The target is a bacterial NadR/Ttd14 AAA domain-containing protein, possibly one domain of it: MAQPVKIGSRLVIVTGGPGSGKSSLAAALADAGFRTMPEAGRGIIRDQVAIGGAALPWADQNAFADLMLSWDLRSYREAQAAAEIGIVFFDRGIPDVIGYLQLSGLPVPPQVQRAAEMFRYNNRVFIAPPWPEIFTQDSERKQTIEEAEATYHAMADVYTGLGYELVTLPRLPVAERAAFVLSTCA

The starting binder is a 125-residue nanobody: QVQLQESGGGLVQAGGSLRLSCAASGRTDDVVRMGWFRQAPGKEREFVAAILWESGRAKYVDSVKGRFTISRDNSKNTVYLEMNSLKPEDTAVYYCGAYDARYPFRSDFYRMDYWGQGTQVTVSS

Backbone model:
């Protein structure tokens, strides 16, 4: 029997601020035949709004972060099975929950920190840089740009603090971004 | 790309009624909250009403409660503001806004990610 492949090395994160093209990149990688795992926050918000739950960024932020951790742990375990076949790409990961808490001015609970330390991804993490040019004329909203930059820096700090190596995505069209990611993973 | 287009503004006498519409072209299930804000001359933009898309739950500023009703039509991706018993102090440009769940770091319920161009409502005495 050949040496077992390190499953964590096949679990590849894409992180960064909002409005940086992460969703279109994830779609392009899925179109190329790779398994992709969706981000936690978006799904939790939709579900909580639908059921009248309070685990929301504008309500109980600690409960929202707890649900994100639970979602990300489930995503991690599902991806482990899929990673026996090929690379699995994540739209954000467990360390992004730490970044959310820090950006929100909330303490990071010990179990969130421990999960980020225990459930490891590929050491190289792709990070989408702020891209003011793609905000168009609506991007003149200074607050939105500042929030995207703050998120980018928070995620960069969290991932490097956990020992990951950041690989900055080029500011290029989505097809070229996908090619960059795939060539870097080869 | 979500684009918001308001309509239905105009000139009306005090005590009258108007219905504003906001069509949200390109809306996805990530747009979980939409609402109306207004800005009178020389004043800051203020919240008027919002609706949670899936549940239909609504929130209103106190000054319009009982007079204004927000609703949505899922099949048309459109939000409405029925304005009754209008007063001169309701005179303002009314803006439609939408919140996108892709931005989970928005802790302010009143924060919106997309805005329309606005429609003028003028209430004469």

The site is largely helical. The target offers a hydrophobic pocket lined by Gly41, Ile45, Pro57, Phe64, Met68 and Tyr100, with Trp58 nearby and an adjoining patch at Leu103, Thr151 and Met155. Its charged residues include Arg42, Arg46 and Glu147. The nanobody binds in the model mostly through CDR3, its third variable loop, helped by CDR1 and CDR2. Numbering is sequential along each chain.

All structures here are computer predictions, and each mutation's effect is inferred from them rather than measured. Every mutant is compared with its parent, the best design so far.

What do Phe105Tyr and Arg111Tyr do together in CDR3? They are predicted to boost binding, and this mutant becomes the parent. The pose shifts, moving residue 105 from the target's Leu103 patch into the pocket, where it hydrogen-bonds to Glu39 and the Gly41 backbone. Residue 111 gives up a salt bridge to target Glu147. The new hydroxyl at 105 plausibly suits the pocket's polar edge, but neither mutation is tested alone.

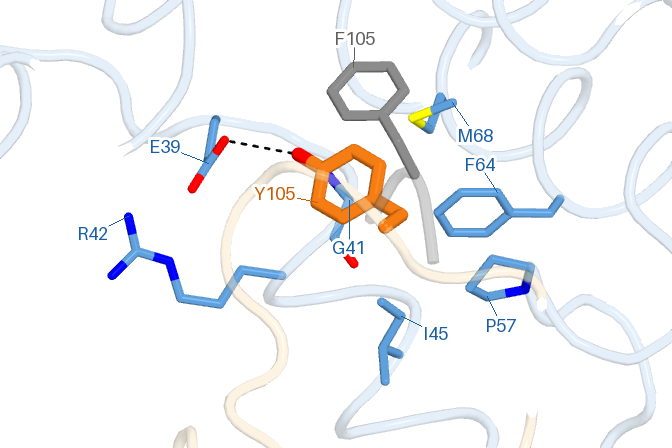
Phe105Tyr near target Glu39, Gly41 and Phe64, with the old side chain gray, the new one orange and target residues blue. Throughout, dashed lines are the polar contacts of just the one model drawn; the text goes by what most predictions agree on, which may be fewer bonds.

How does Pro104Tyr, next door in CDR3, fare? The modelled interface improves, and the mutation is kept. The proline rested on target Pro18. After another shift in pose, the tyrosine fills the pocket, and the binder's Tyr105 moves to the adjoining patch. The gain probably comes from covering both hydrophobic surfaces with aromatic rings.

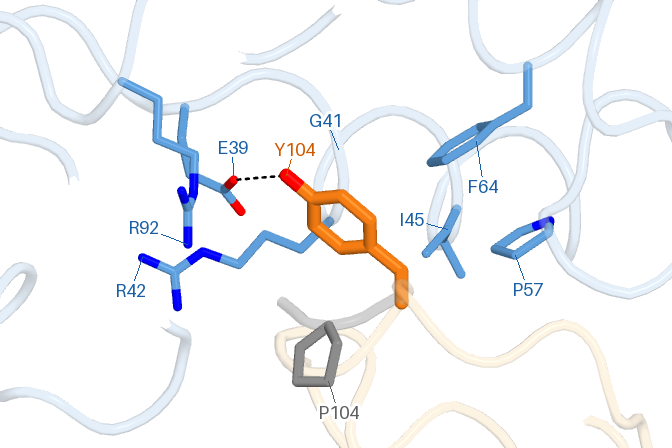
Pro104Tyr with target Gly41, Ile45, Pro57 and Phe64.

What follows from Tyr99Gln in CDR3? The mutant ranks far lower. Either side chain lies against target Trp58, but a flexible amide is probably a poor substitute for a ring beside an indole. Elsewhere, the binder's Asp29 loses its salt bridge to target Arg46, although its neighbour Asp30 gains one.

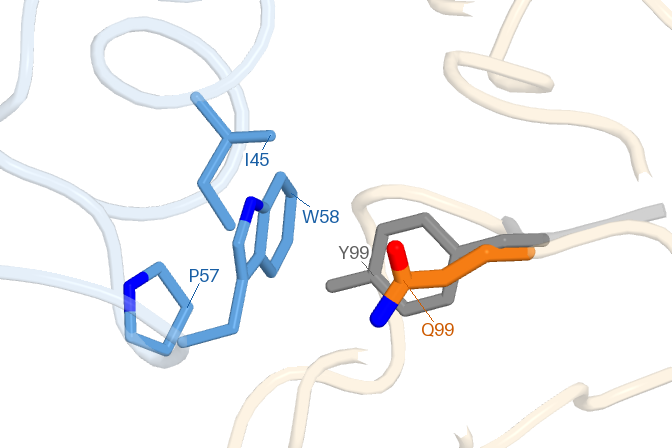
Tyr99Gln with target Ile45, Pro57 and Trp58.

Does Arg57Lys in CDR2 alter the ranking? It stays about level, and the parent is retained. The arginine only grazes target Gly52, and the lysine finds no lasting partner, consistent with a peripheral position that tolerates a swap of like charges.

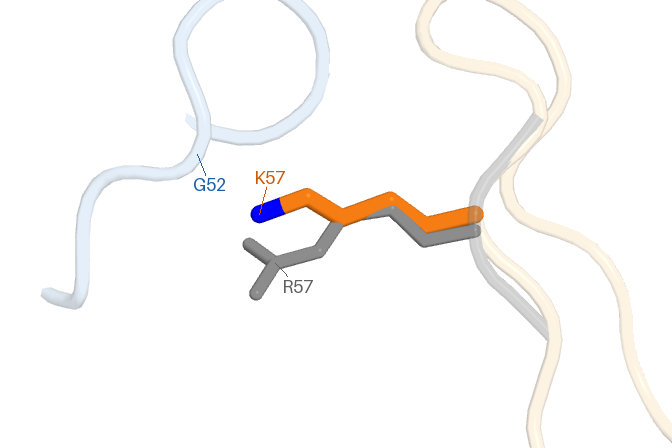
Arg57Lys beside target Gly52.

What is the effect of Asp29Phe in CDR1? It is predicted to diminish binding. The ring still lies against target Arg46 but cannot form the aspartate's salt bridge, which suggests that charge is worth more here than added surface.

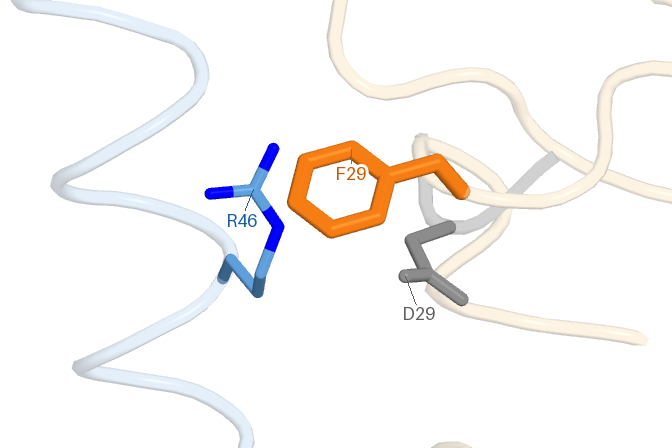
Asp29Phe beside target Arg46.

What happens when CDR3 takes Tyr99Glu and Arg106Asn? The modelled interface deteriorates sharply. The mutant cannot be placed reliably, so its contacts are unknown. In the parent, Tyr99 meets target Trp58, while Arg106 hydrogen-bonds to target Gln143 and leans on Glu147. Losing the ring at 99 is a likely cost, given Tyr99Gln, but either mutation could contribute.

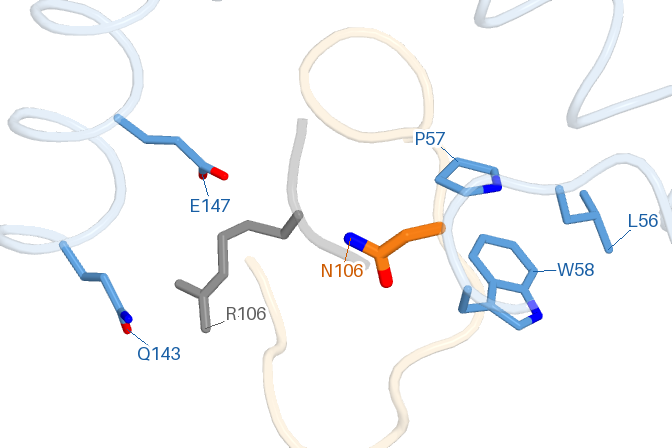
Arg106Asn, laid onto the parent's pose, with target Trp58, Gln143 and Glu147.

Where does a mutant with Ser55Phe in CDR2 and Tyr114Met in CDR3 rank? It ranks lower. Phe55 settles against target Ala50, Ile51 and Gly52, where the serine made little contact. Met114, however, loses the tyrosine's packing on target Arg141, and the binder's Asp113 loses a backbone hydrogen bond to that arginine. Such losses may outweigh the new CDR2 surface.

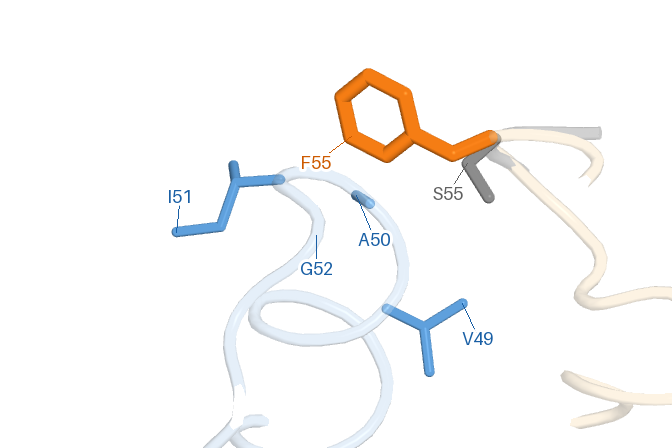
Ser55Phe with target Val49, Ala50, Ile51 and Gly52.

How do Tyr104Phe and Tyr105Val in CDR3 compare with the parent? Together they are predicted to diminish binding greatly. No dependable pose emerges to explain why. The pair removes a hydroxyl from the pocket residue and a whole ring from the residue covering target Leu103, Thr151 and Met155, and these costs cannot be separated.

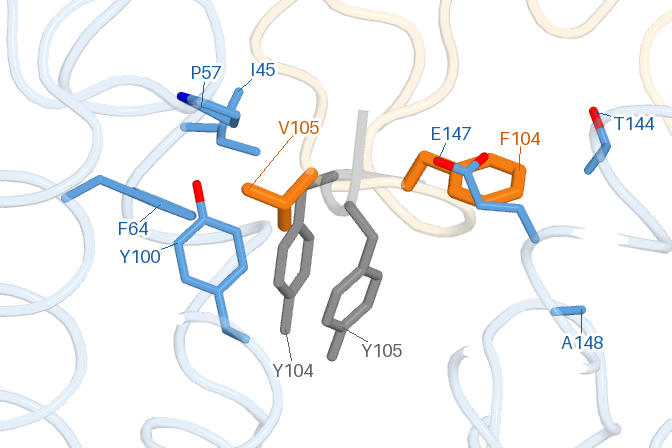
Tyr104Phe and Tyr105Val, laid onto the parent's pose, with target Ile45, Phe64, Tyr100 and Glu147.

What comes of Asp30Lys in CDR1 with Tyr99Phe in CDR3? This mutant ranks much lower. Asp30 formed a salt bridge with target Arg42, whereas Lys30 brings a positive charge close to target Arg46, which also loses its bridge to the binder's Asp29. Phe99 stays against target Trp58. Repulsion is the more evident explanation, though the missing hydroxyl may matter too.

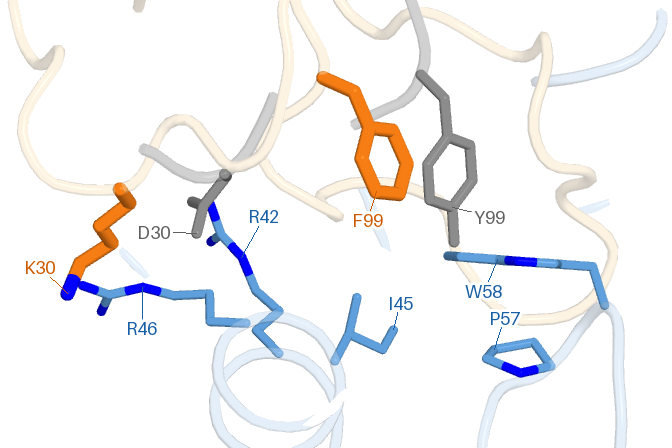
Tyr99Phe and Asp30Lys with target Arg42, Arg46 and Trp58.

What if CDR3 carries Arg102Ile and Tyr104Leu? The modelled interface deteriorates severely. Ile102 removes a positive charge near target Arg42 but also most of the packing there. The pose shifts, leaving Leu104 outside the pocket on target Pro18 and parting the binder's Tyr99 from target Trp58. Leucine may be too small to anchor the loop as tyrosine does.

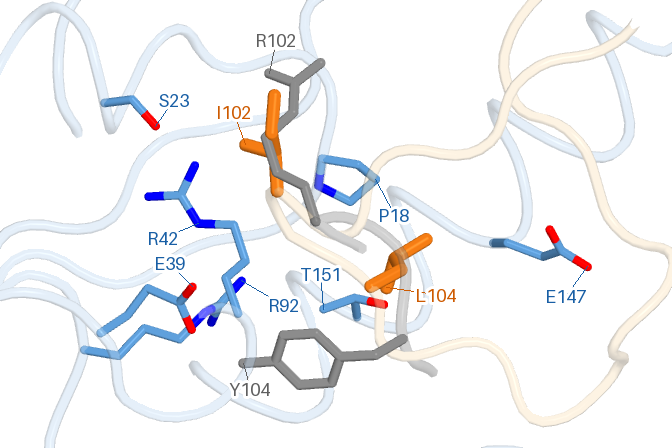
Tyr104Leu and Arg102Ile with target Pro18, Ser23 and Arg42.

How do Arg106Lys and Asp113Thr in CDR3 affect the design? It ranks higher, and both mutations pass into the new parent. Lys106 stays against target Glu147 but drops the hydrogen bond to Gln143. Thr113 loses the backbone hydrogen bond to target Arg141 and only brushes Thr144. These contacts do not explain the gain.

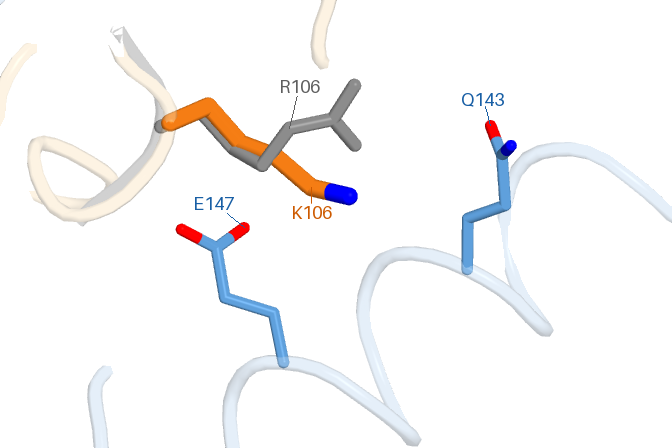
Arg106Lys with target Gln143 and Glu147.

What does Tyr103Ile do in CDR3? The mutation is predicted to diminish binding. The tyrosine spans target Pro18, Thr144 and Glu147, while the isoleucine reaches only Pro18. The binder's Tyr105 also loses its backbone hydrogen bond to target Glu147, so the ring at 103 may help position the loop.

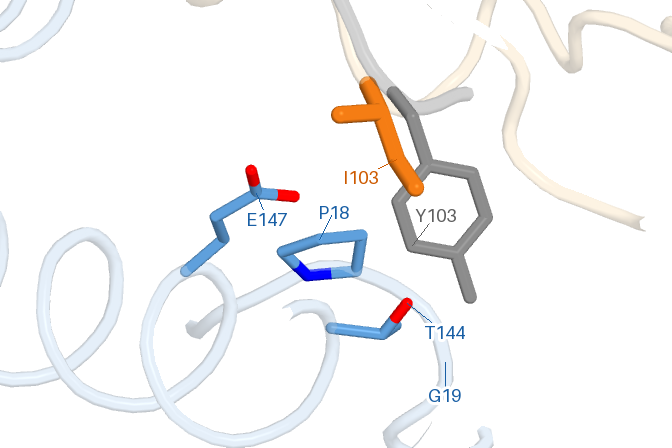
Tyr103Ile with target Pro18, Thr144 and Glu147.

Where do Tyr105Phe and Ser107Pro, both in CDR3, leave the design? The modelled interface is about as good as before, and the parent stays. Phe105 keeps the hydrophobic patch and the backbone hydrogen bond to target Glu147, while Pro107 rests on target Pro57, which the serine only skimmed. In this pose the hydroxyl at 105 appears dispensable, unless the proline compensates.

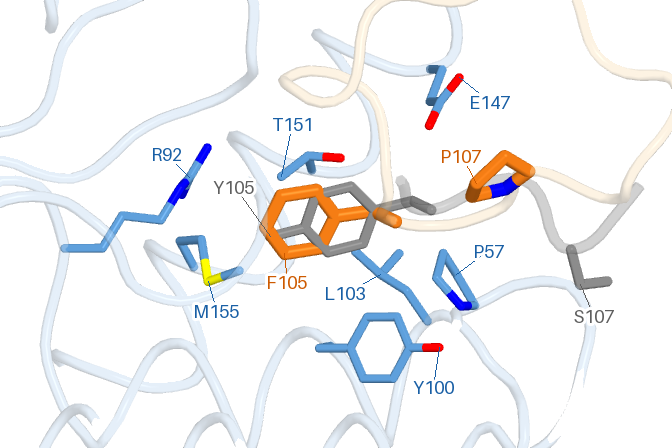
Tyr105Phe and Ser107Pro with target Pro57, Tyr100, Leu103 and Met155.

And when Tyr105Phe is paired with Lys106Pro? The mutant ranks lower. Pro106 loses the lysine's contact with target Glu147, and the pose changes: Phe105 enters the pocket, while the binder's Tyr104 leaves target Gly41 and meets Glu147. Since Phe105 is tolerated in the previous mutant, the backbone constraint of proline at 106 is the likelier cause.

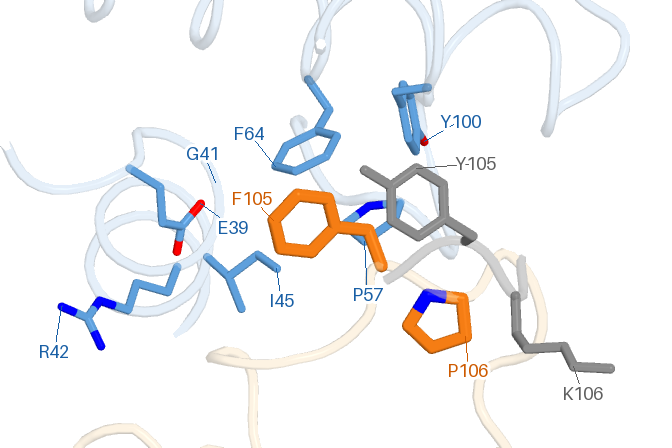
Tyr105Phe and Lys106Pro with target Gly41, Ile45, Pro57 and Phe64.

What results from Ala101Tyr in CDR3? The modelled interface deteriorates. The tyrosine keeps the alanine's contacts with target Arg42 and Ile45, reaches Gly41 and hydrogen-bonds to Glu39. Yet the binder's Val32 comes away from target Arg46, and its Tyr105 loses packing on target Glu147. Making room for the ring may unsettle the surrounding fit.

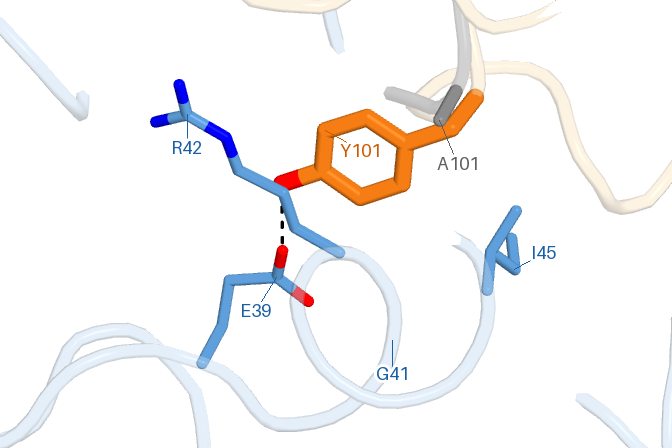
Ala101Tyr with target Glu39, Gly41, Arg42 and Ile45.

How does the CDR3 pair Tyr104Ile and Tyr105Arg perform? It is predicted to diminish binding substantially. Ile104 remains in the pocket but no longer reaches target Pro57 or Met68. Arg105 hydrogen-bonds to the backbone of target Leu103 while giving up Tyr100, Thr151 and Met155. Poorer coverage of both hydrophobic surfaces probably outweighs the polar gains, which include a salt bridge from the binder's Lys106 to target Glu147.

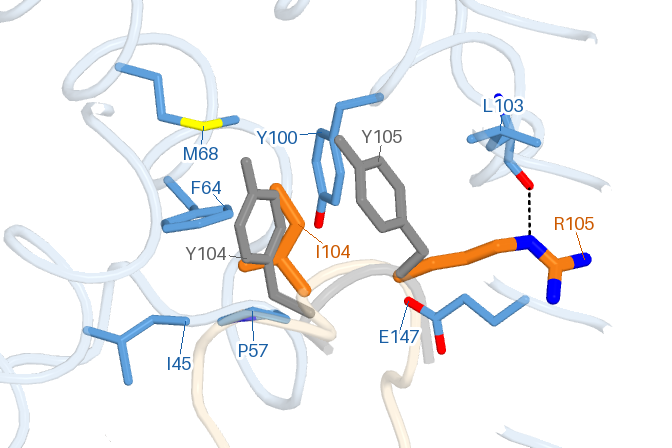
Tyr104Ile and Tyr105Arg with target Pro57, Met68, Tyr100 and Leu103.

What about Phe109Trp with Tyr111Gly, further along CDR3? The result ranks lower than the parent. Trp109 lies against target Trp58 as the phenylalanine did, but Gly111 loses the tyrosine's hydrogen bond to target Thr144. That loss and glycine's flexibility are plausible causes, though the bulkier ring at 109 could share the cost.

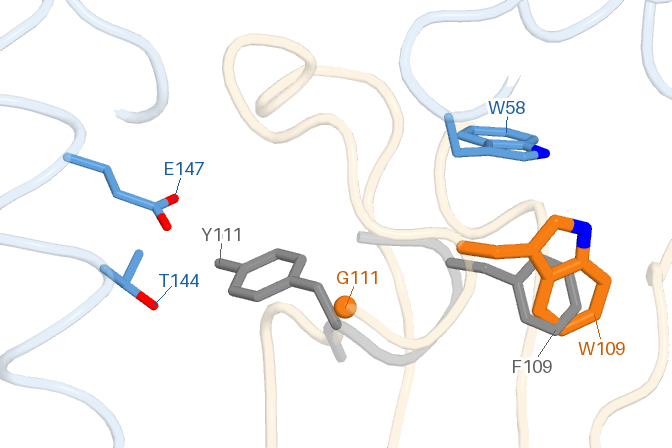
Phe109Trp and Tyr111Gly with target Trp58, Thr144 and Glu147.

What changes with Asp30Glu in CDR1 and Thr113Asp in CDR3? The modelled interface deteriorates greatly. Glu30 keeps the charge but loses the salt bridge to target Arg42, hinting that side-chain length matters. Asp113, the starting residue restored, holds no stable contact, whereas the threonine lightly touched target Thr144. The binder's Tyr104 also loses target Pro57. Neither mutation can be singled out.

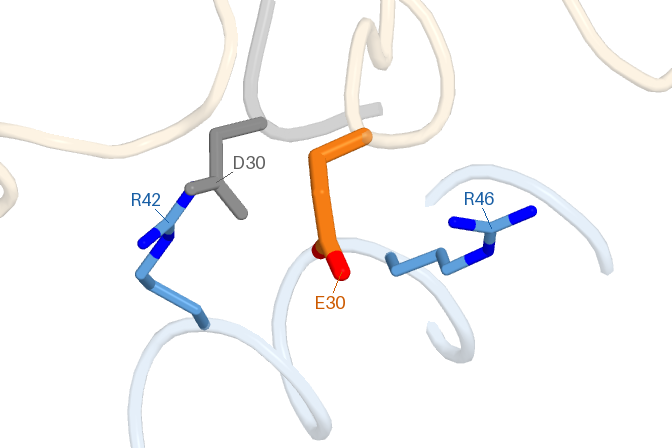
Asp30Glu with target Arg42 and Arg46.

The best design overall carries Pro104Tyr, Phe105Tyr, Arg106Lys, Arg111Tyr and Asp113Thr. It ranks far higher than the start, and its interface is predicted with confidence.

Its sequence is: QVQLQESGGGLVQAGGSLRLSCAASGRTDDVVRMGWFRQAPGKEREFVAAILWESGRAKYVDSVKGRFTISRDNSKNTVYLEMNSLKPEDTAVYYCGAYDARYYYKSDFYYMTYWGQGTQVTVSS

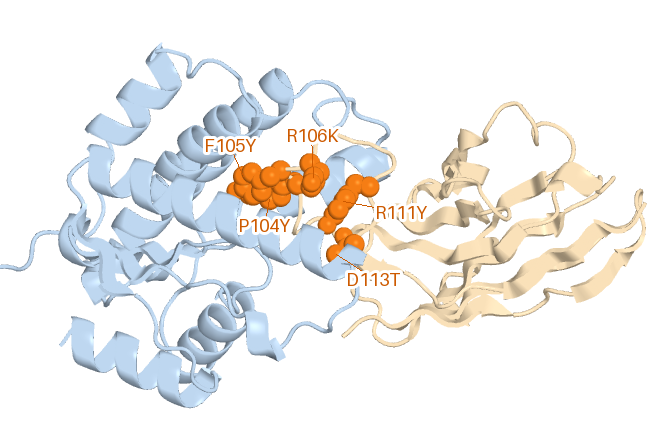
The final complex, with the target pale blue, the binder pale orange and side chains that differ from the start as orange spheres.

Against this target, the predictions favor a run of aromatic residues in CDR3. The binder's Tyr104 fills the pocket around target Ile45 and Phe64. A tyrosine, or perhaps phenylalanine, at 105 covers target Leu103, Thr151 and Met155, and a tyrosine at 103 spans target Pro18, Thr144 and Glu147. Around this core, the binder's Tyr99 and Phe109 lie against target Trp58, and its Tyr111 hydrogen-bonds to target Thr144. In CDR1, aspartates at 29 and 30 suit target Arg46 and Arg42. The binder's Lys106 and Thr113 are favored as a pair, for reasons that remain unclear.

The predictions disfavor replacing the rings at binder positions 99 and 103 to 105 with nonaromatic side chains, or enlarging Ala101 to tyrosine. On the evidence of paired mutations, a positive charge or longer acid at 30, proline at 106 and glycine at 111 also look best avoided. New contacts seem to offer little when they come at the expense of the aromatic core or the contacts that surround it.